# A minibinder for a putative addiction module antidote protein

The target, a putative addiction module antidote protein from Alphaproteobacteria: MNEEPTTPASPEGFTSGETIASFLDEAFRTQDVGKIARALCEVVHTKGMSAIAEQTGLTRERLETSLSEDGCGDLSFPEVVAIVRALGVRLSFEKFGA

The starting binder, 87 residues long: NSVSKGLRFLRLLIRIFPKILGEEARFRIYADYGGEAFSAEVFVEEALRVIYRGIEEREGFSEEEKAEKKREAREEIKEALEELRRQ

The binder lays a strand alongside the target's strand, pairing backbones from target Gly88 to Phe96. Its helices cover a hydrophobic surface that includes target Val33, Phe77, Pro78 and Phe93. All structures here, and all gains or losses in binding, are computed rather than measured. Each variant is built on and compared with the reference, the best design so far.

## The rim of the interface

From what the model says, Gln87Ser likely has little effect on binding. Gln87, the binder's last residue, rests against target Ser76 and hydrogen bonds to the backbone of target Phe77. The shorter serine makes no lasting contact, so these interactions appear dispensable. The reference stays.

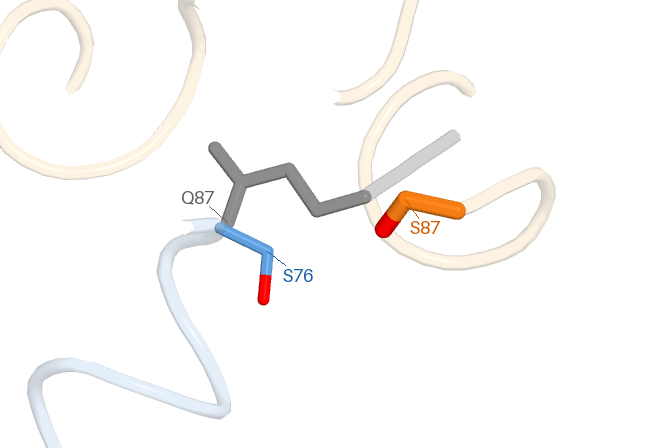
Gln87Ser near target Ser76, with the old binder overlaid on the new pose; in close-ups the old side chain is gray, the new one orange and target residues blue. These views use one predicted model apiece and draw its polar contacts as dashes; the text follows the consensus of the predictions, so the two can differ.

Relative to the reference, Lys5Leu is predicted to weaken the association. Both residues, in the binder's first helix, only graze target Asp74 and Leu75, so direct contacts explain little. Removing a positive charge near the aspartate may be the cost.

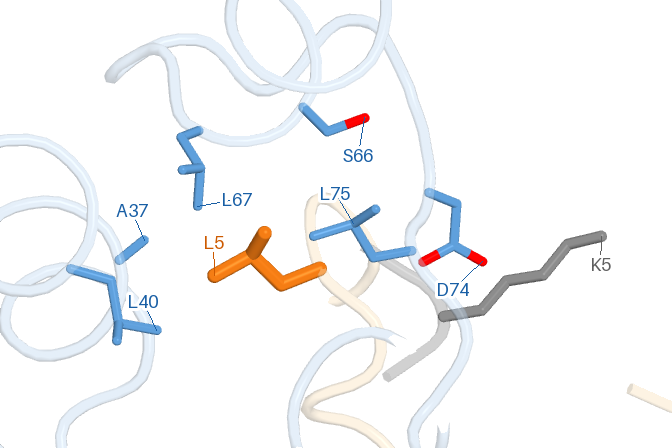
Lys5Leu near target Asp74 and Leu75, with the old binder overlaid on the new pose.

In terms of predicted binding, Tyr33Asn leaves the binder about on par with the reference. Tyr33, in the loop after the binder's strand, hydrogen bonds to target Glu18, whereas asparagine finds no stable partner. Peripheral hydrogen bonds often add little because water can replace them. The substitution is not kept.

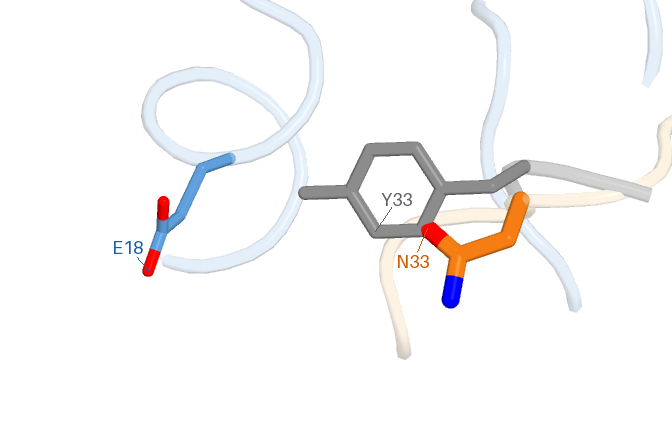
Tyr33Asn beside target Glu18.

With Ala40Val, the modelled hold on the target is neither noticeably tighter nor looser. Ala40, in the binder's second helix, sits against target Phe77 and Pro78. Valine keeps both and reaches target Val81. The extra bulk seems to fit without helping, and alanine stays.

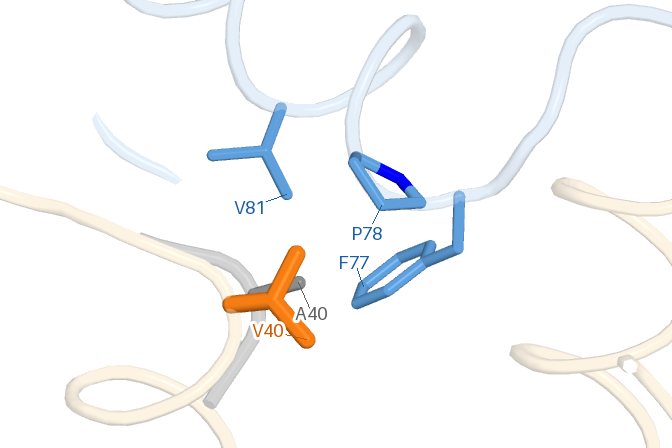
Ala40Val with target Phe77, Pro78 and Val81.

## The paired strand and neighbouring helices

The sequence containing Ala25Gln and Ile29Phe is predicted to bind more loosely. Both lie in the binder's strand. Ala25 touches target Phe93, and its backbone hydrogen bonds to target Gln31; glutamine instead leans on target Lys95. Ile29 fills a pocket lined by target Ala21, Leu24, Phe28, Val89 and Leu91. Phenylalanine keeps much of this and reaches target Val84, but loses target Val89 and a backbone hydrogen bond to target Asp25. Binder Glu24 also unpairs from target Phe96. Either substitution could be unsettling the strand.

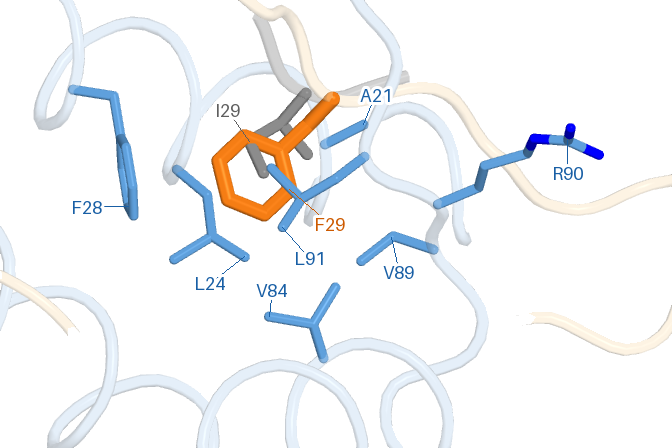
Ile29Phe among target Ala21, Leu24, Phe28, Val84, Val89 and Leu91.

Against the reference, Arg28Asn with Glu46Thr likely loses on binding by a wide margin. In the reference, the strand's Arg28 forms a salt bridge with target Asp25 and lies against target Arg29 and Glu94. Glu46, in the second helix, pairs with target Arg90. The variant has no reliable modelled pose. Both replacements remove a charge, and their effects cannot be separated here.

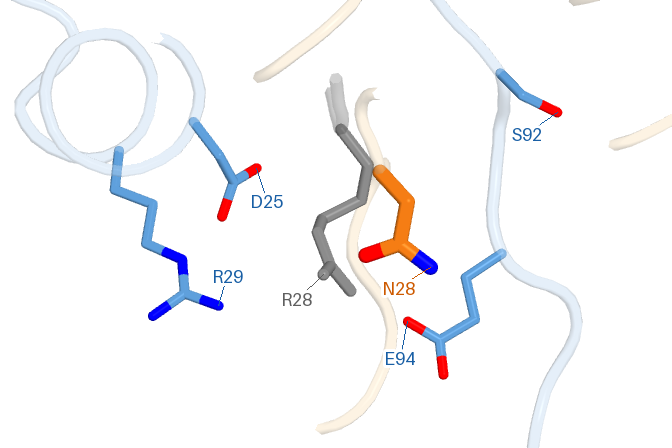
Arg28Asn with target Asp25, Arg29, Ser92 and Glu94.

The model suggests that Arg11Leu with Phe43Thr greatly diminishes binding. Arg11, in the first helix, rests on target Val33. Phe43, in the second, covers target Phe77, Leu91, Ser92 and Phe93. The variant cannot be placed with confidence. A small, polar threonine might leave that hydrophobic patch poorly filled, though the leucine may contribute too.

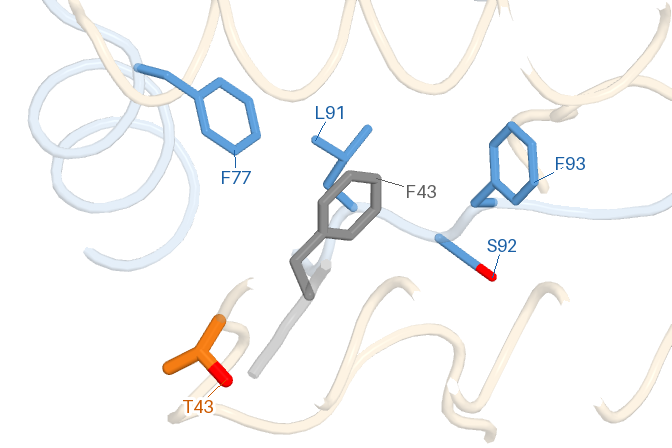
Phe43Thr near target Phe77, Leu91 and Phe93, with the variant overlaid on the earlier pose.

Relative to the reference, Arg28Ser sharply weakens the predicted association. Again no dependable pose emerges, this time from a single substitution. Serine could still pair through its backbone with target Ser92, so the loss probably comes from arginine's reach and charge beside target Asp25 and Glu94. Losing this arginine might also suffice to explain the Arg28Asn variant.

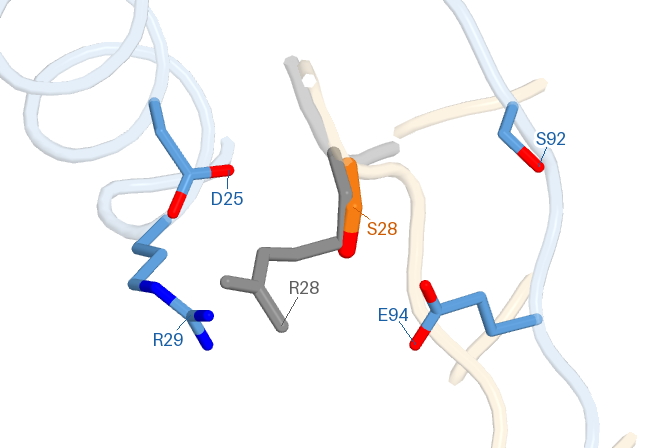
Arg28Ser with target Asp25, Arg29, Ser92 and Glu94.

For binding, Ser4Phe with Ile29Tyr presumably makes the binder far inferior to the reference. Ser4, just before the first helix, hydrogen bonds to the backbone of target Leu75, which a phenylalanine side chain cannot do. Tyrosine brings a ring and a hydroxyl to Ile29's hydrophobic pocket. The pose is too uncertain to read. Both aromatics at position 29 accompany losses, hinting at a shape preference, but neither is tested alone.

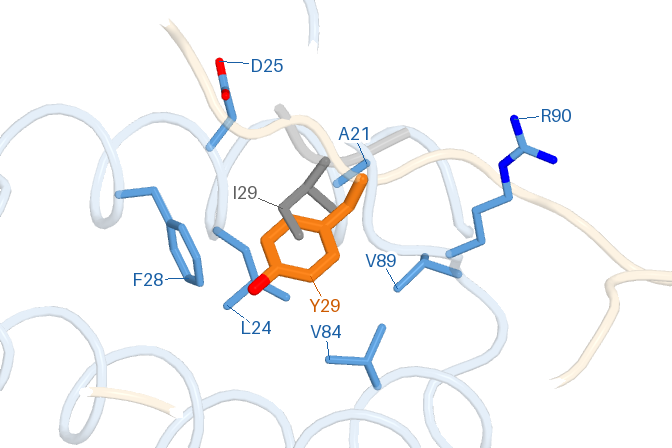
Ile29Tyr near target Ala21, Leu24, Asp25, Phe28 and Val89.

With Phe27Asp, the computed hold on the target is much looser. The strand's Phe27 nestles against target Phe28, Leu91 and Phe93, and the variant yields no trustworthy pose. Burying a carboxylate among such residues is costly, which plausibly explains the result.

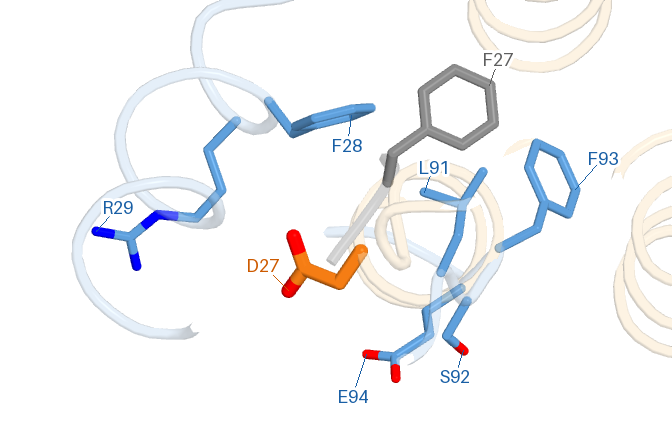
Phe27Asp near target Phe28, Leu91 and Phe93, with the variant overlaid on the earlier pose.

## Around the target's Phe77 loop and Arg90

The sequence containing Lys5Arg is predicted to bind more tightly. Where lysine barely reaches, arginine forms a salt bridge with target Asp74 and a hydrogen bond to that residue's backbone. These apparently outweigh the nearby positive charge of target Arg62 and the loss of binder Ser4's hydrogen bond to target Leu75. Together with Lys5Leu, this suggests that the position favors a long, positive side chain. This variant becomes the reference, and Arg5 is carried forward.

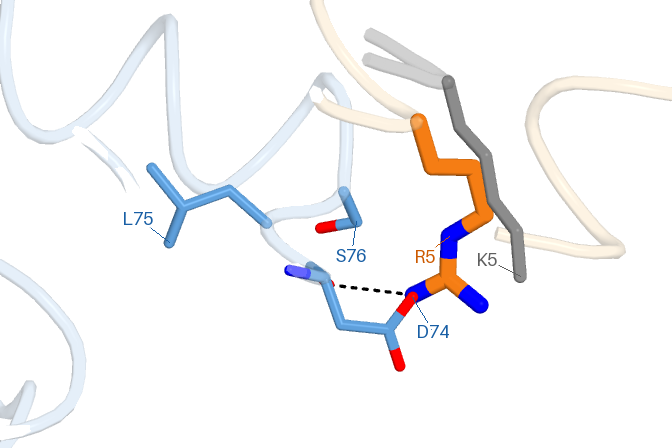
Lys5Arg with target Asp74, Leu75 and Ser76.

Against the new reference, Leu84Ile likely loses heavily on binding. Leu84, in the binder's third helix, sits on target Phe77 and Pro78, while isoleucine only brushes the phenylalanine. A new salt bridge between binder Glu57 and target Lys95 does not compensate. Isoleucine is the same size but branches nearer the backbone, so shape probably matters here.

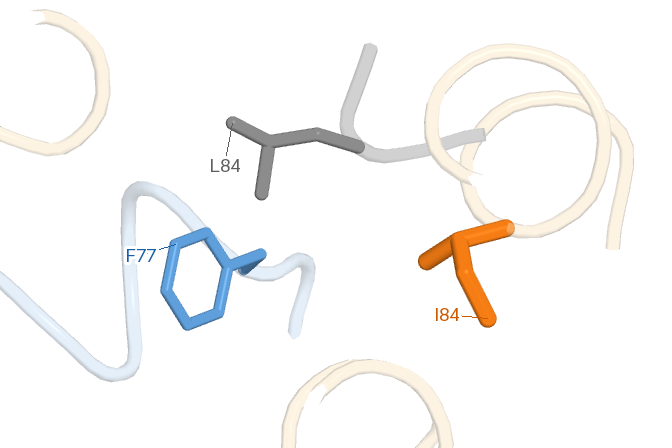
Leu84Ile, with the old binder overlaid on the new pose, beside target Phe77.

From what the model says, Phe9Tyr with Arg11Glu likely diminishes binding. Both first-helix positions keep their partners, target Phe77 and Val33 respectively, so contacts do not explain the decline. The added hydroxyl or the reversed charge could be responsible.

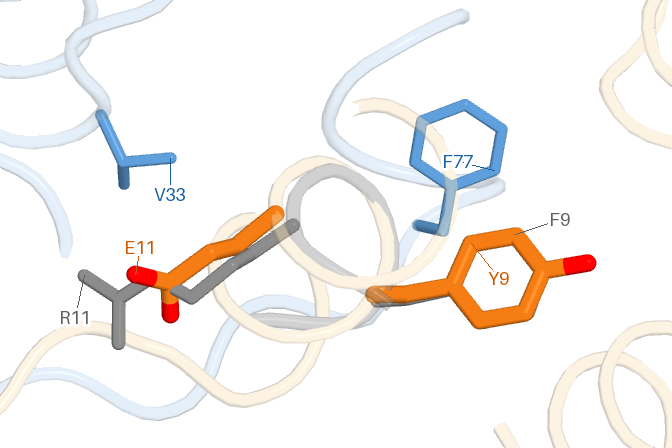
Phe9Tyr and Arg11Glu with target Phe77 and Val33.

Relative to the reference, Glu36Ser weakens the modelled association. Glu36, in the loop before the second helix, forms a salt bridge with target Arg90 in this reference. Serine scarcely reaches target Arg85 or Arg90. Binder Ser4 and Leu7 gain contact with target Cys72, but the lost charge pair seems to matter more.

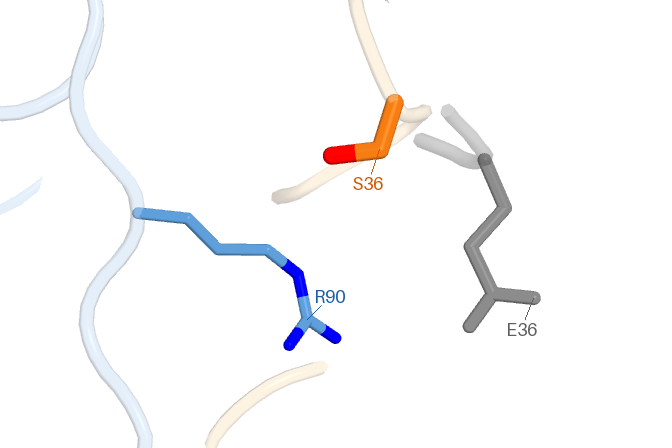
Glu36Ser beside target Arg90.

In terms of binding, Phe9Leu with Ala47Tyr presumably leaves the binder far inferior to the reference. Position 9 still meets target Phe77, and position 47, in the second helix, still meets target Phe93. Binder Phe38 loses its backbone hydrogen bond to target Arg85, while binder Arg28 gains a salt bridge with target Glu94. These shifts hardly explain so large a drop. Tyrosine may crowd the space, or leucine may cover less than the ring does.

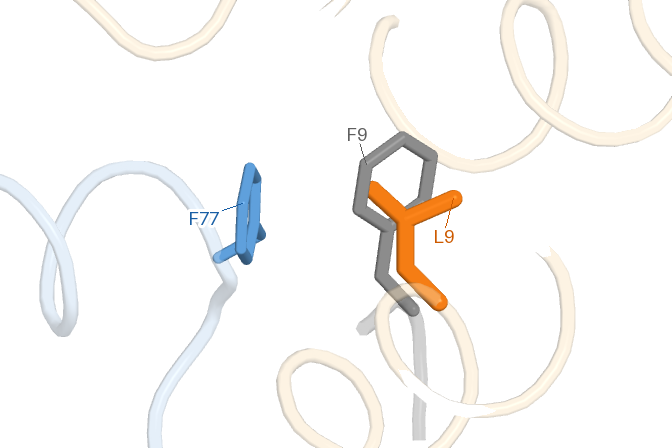
Phe9Leu beside target Phe77.

With Leu7His and Phe38Trp, the expected hold is much looser. Leu7, in the first helix, lies against target Val33, Ala37 and Val80; the more polar histidine merely skims target Val33 and Leu75. Binder Leu10 and Arg11 also lose contacts. In the loop, tryptophan retains Phe38's partners, target Val81, Arg85, Arg90 and Leu91, and adds target Val84. The pattern points toward the histidine, without isolating it.

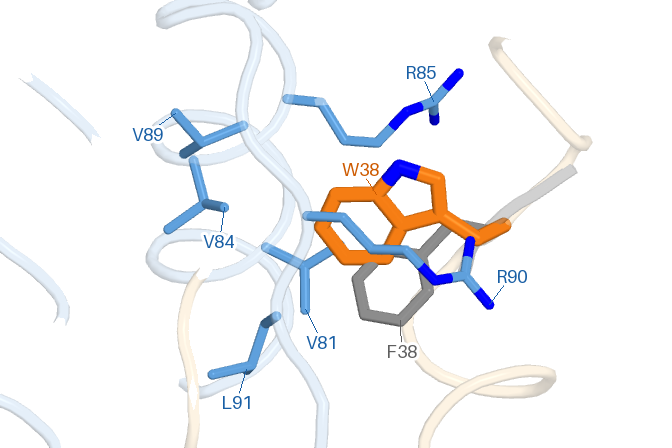
Phe38Trp among target Val81, Val84, Arg85, Arg90 and Leu91.

The sequence containing Ala40Leu is predicted to bind far more loosely. Leucine keeps target Phe77 but loses target Pro78. Other contacts rearrange: binder Phe27 leaves target Phe28 and binder Arg11 leaves target Val33, while binder Glu46 regains target Arg90. Since valine is tolerated here, the longer leucine may exceed the available room and shift the binder.

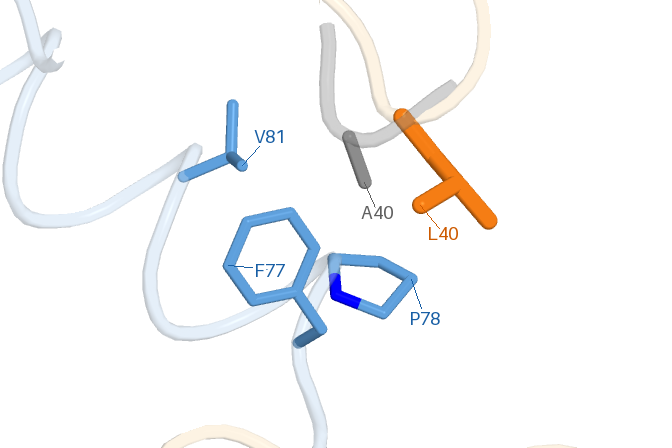
Ala40Leu with target Phe77, Pro78 and Val81.

Against the reference, Ala31Pro with Phe43Leu likely wins on binding. At the strand's end, Ala31 touches target Glu18, and proline extends this to target Gly17 and Ala21. Leu43 keeps target Phe77 and Leu91, trading target Ser92 and Phe93 for target Val81. Binder Asp32 gains a salt bridge with target Arg90, and binder Glu36 a backbone hydrogen bond to it. Proline may steady the adjoining loop and leucine may fit more snugly, but neither can be credited alone. Both are kept.

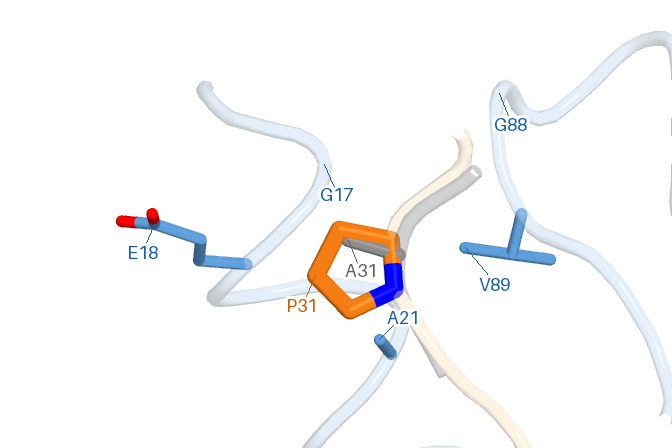
Ala31Pro with target Gly17, Glu18 and Ala21.

## The whole interface

The best design combines Lys5Arg, Ala31Pro and Phe43Leu. It has a confidently modelled interface and is predicted to bind far better than the starting binder.

Its sequence: NSVSRGLRFLRLLIRIFPKILGEEARFRIYPDYGGEAFSAEVLVEEALRVIYRGIEEREGFSEEEKAEKKREAREEIKEALEELRRQ

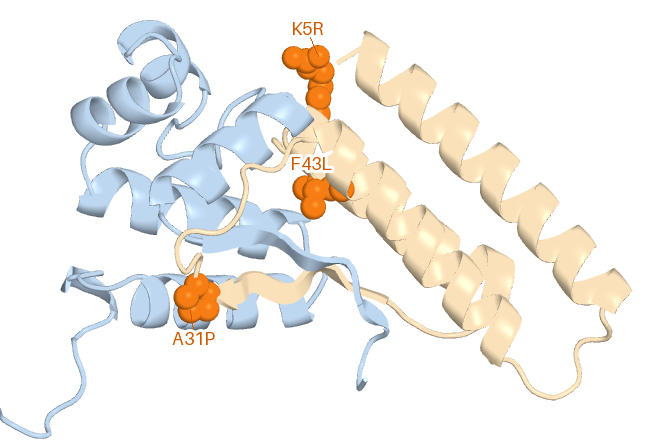
The final complex, with the target pale blue, the binder pale orange and side chains that differ from the start as orange spheres.

The predictions favor a paired strand with a hydrophobic face: binder Phe27 against target Phe28, Leu91 and Phe93, and probably Ile29 in the adjacent pocket. Around target Phe77 and Pro78, they favor leucine at binder position 84 and alanine or valine at 40. Position 43 appears to need a hydrophobic residue, with leucine favored in combination with Pro31. Leu7, Phe9, Arg11 and Ala47 are reasonable to retain, although the evidence comes only from paired substitutions.

The favored charges are binder Arg5 facing target Asp74, Glu36 near target Arg90, and Arg28 on the strand. In the final model Arg28 lies against target Glu94 while binder Arg26 pairs with target Asp25, so its value may go beyond any single salt bridge. Binder positions 33 and 87 look permissive.

The predictions argue against burying a charge at binder position 27, shortening 28 or 36 to serine, and placing leucine at 5 or 40 or isoleucine at 84. More tentatively, they disfavor aromatics at 29 and 47 and polar residues at 7 and 43.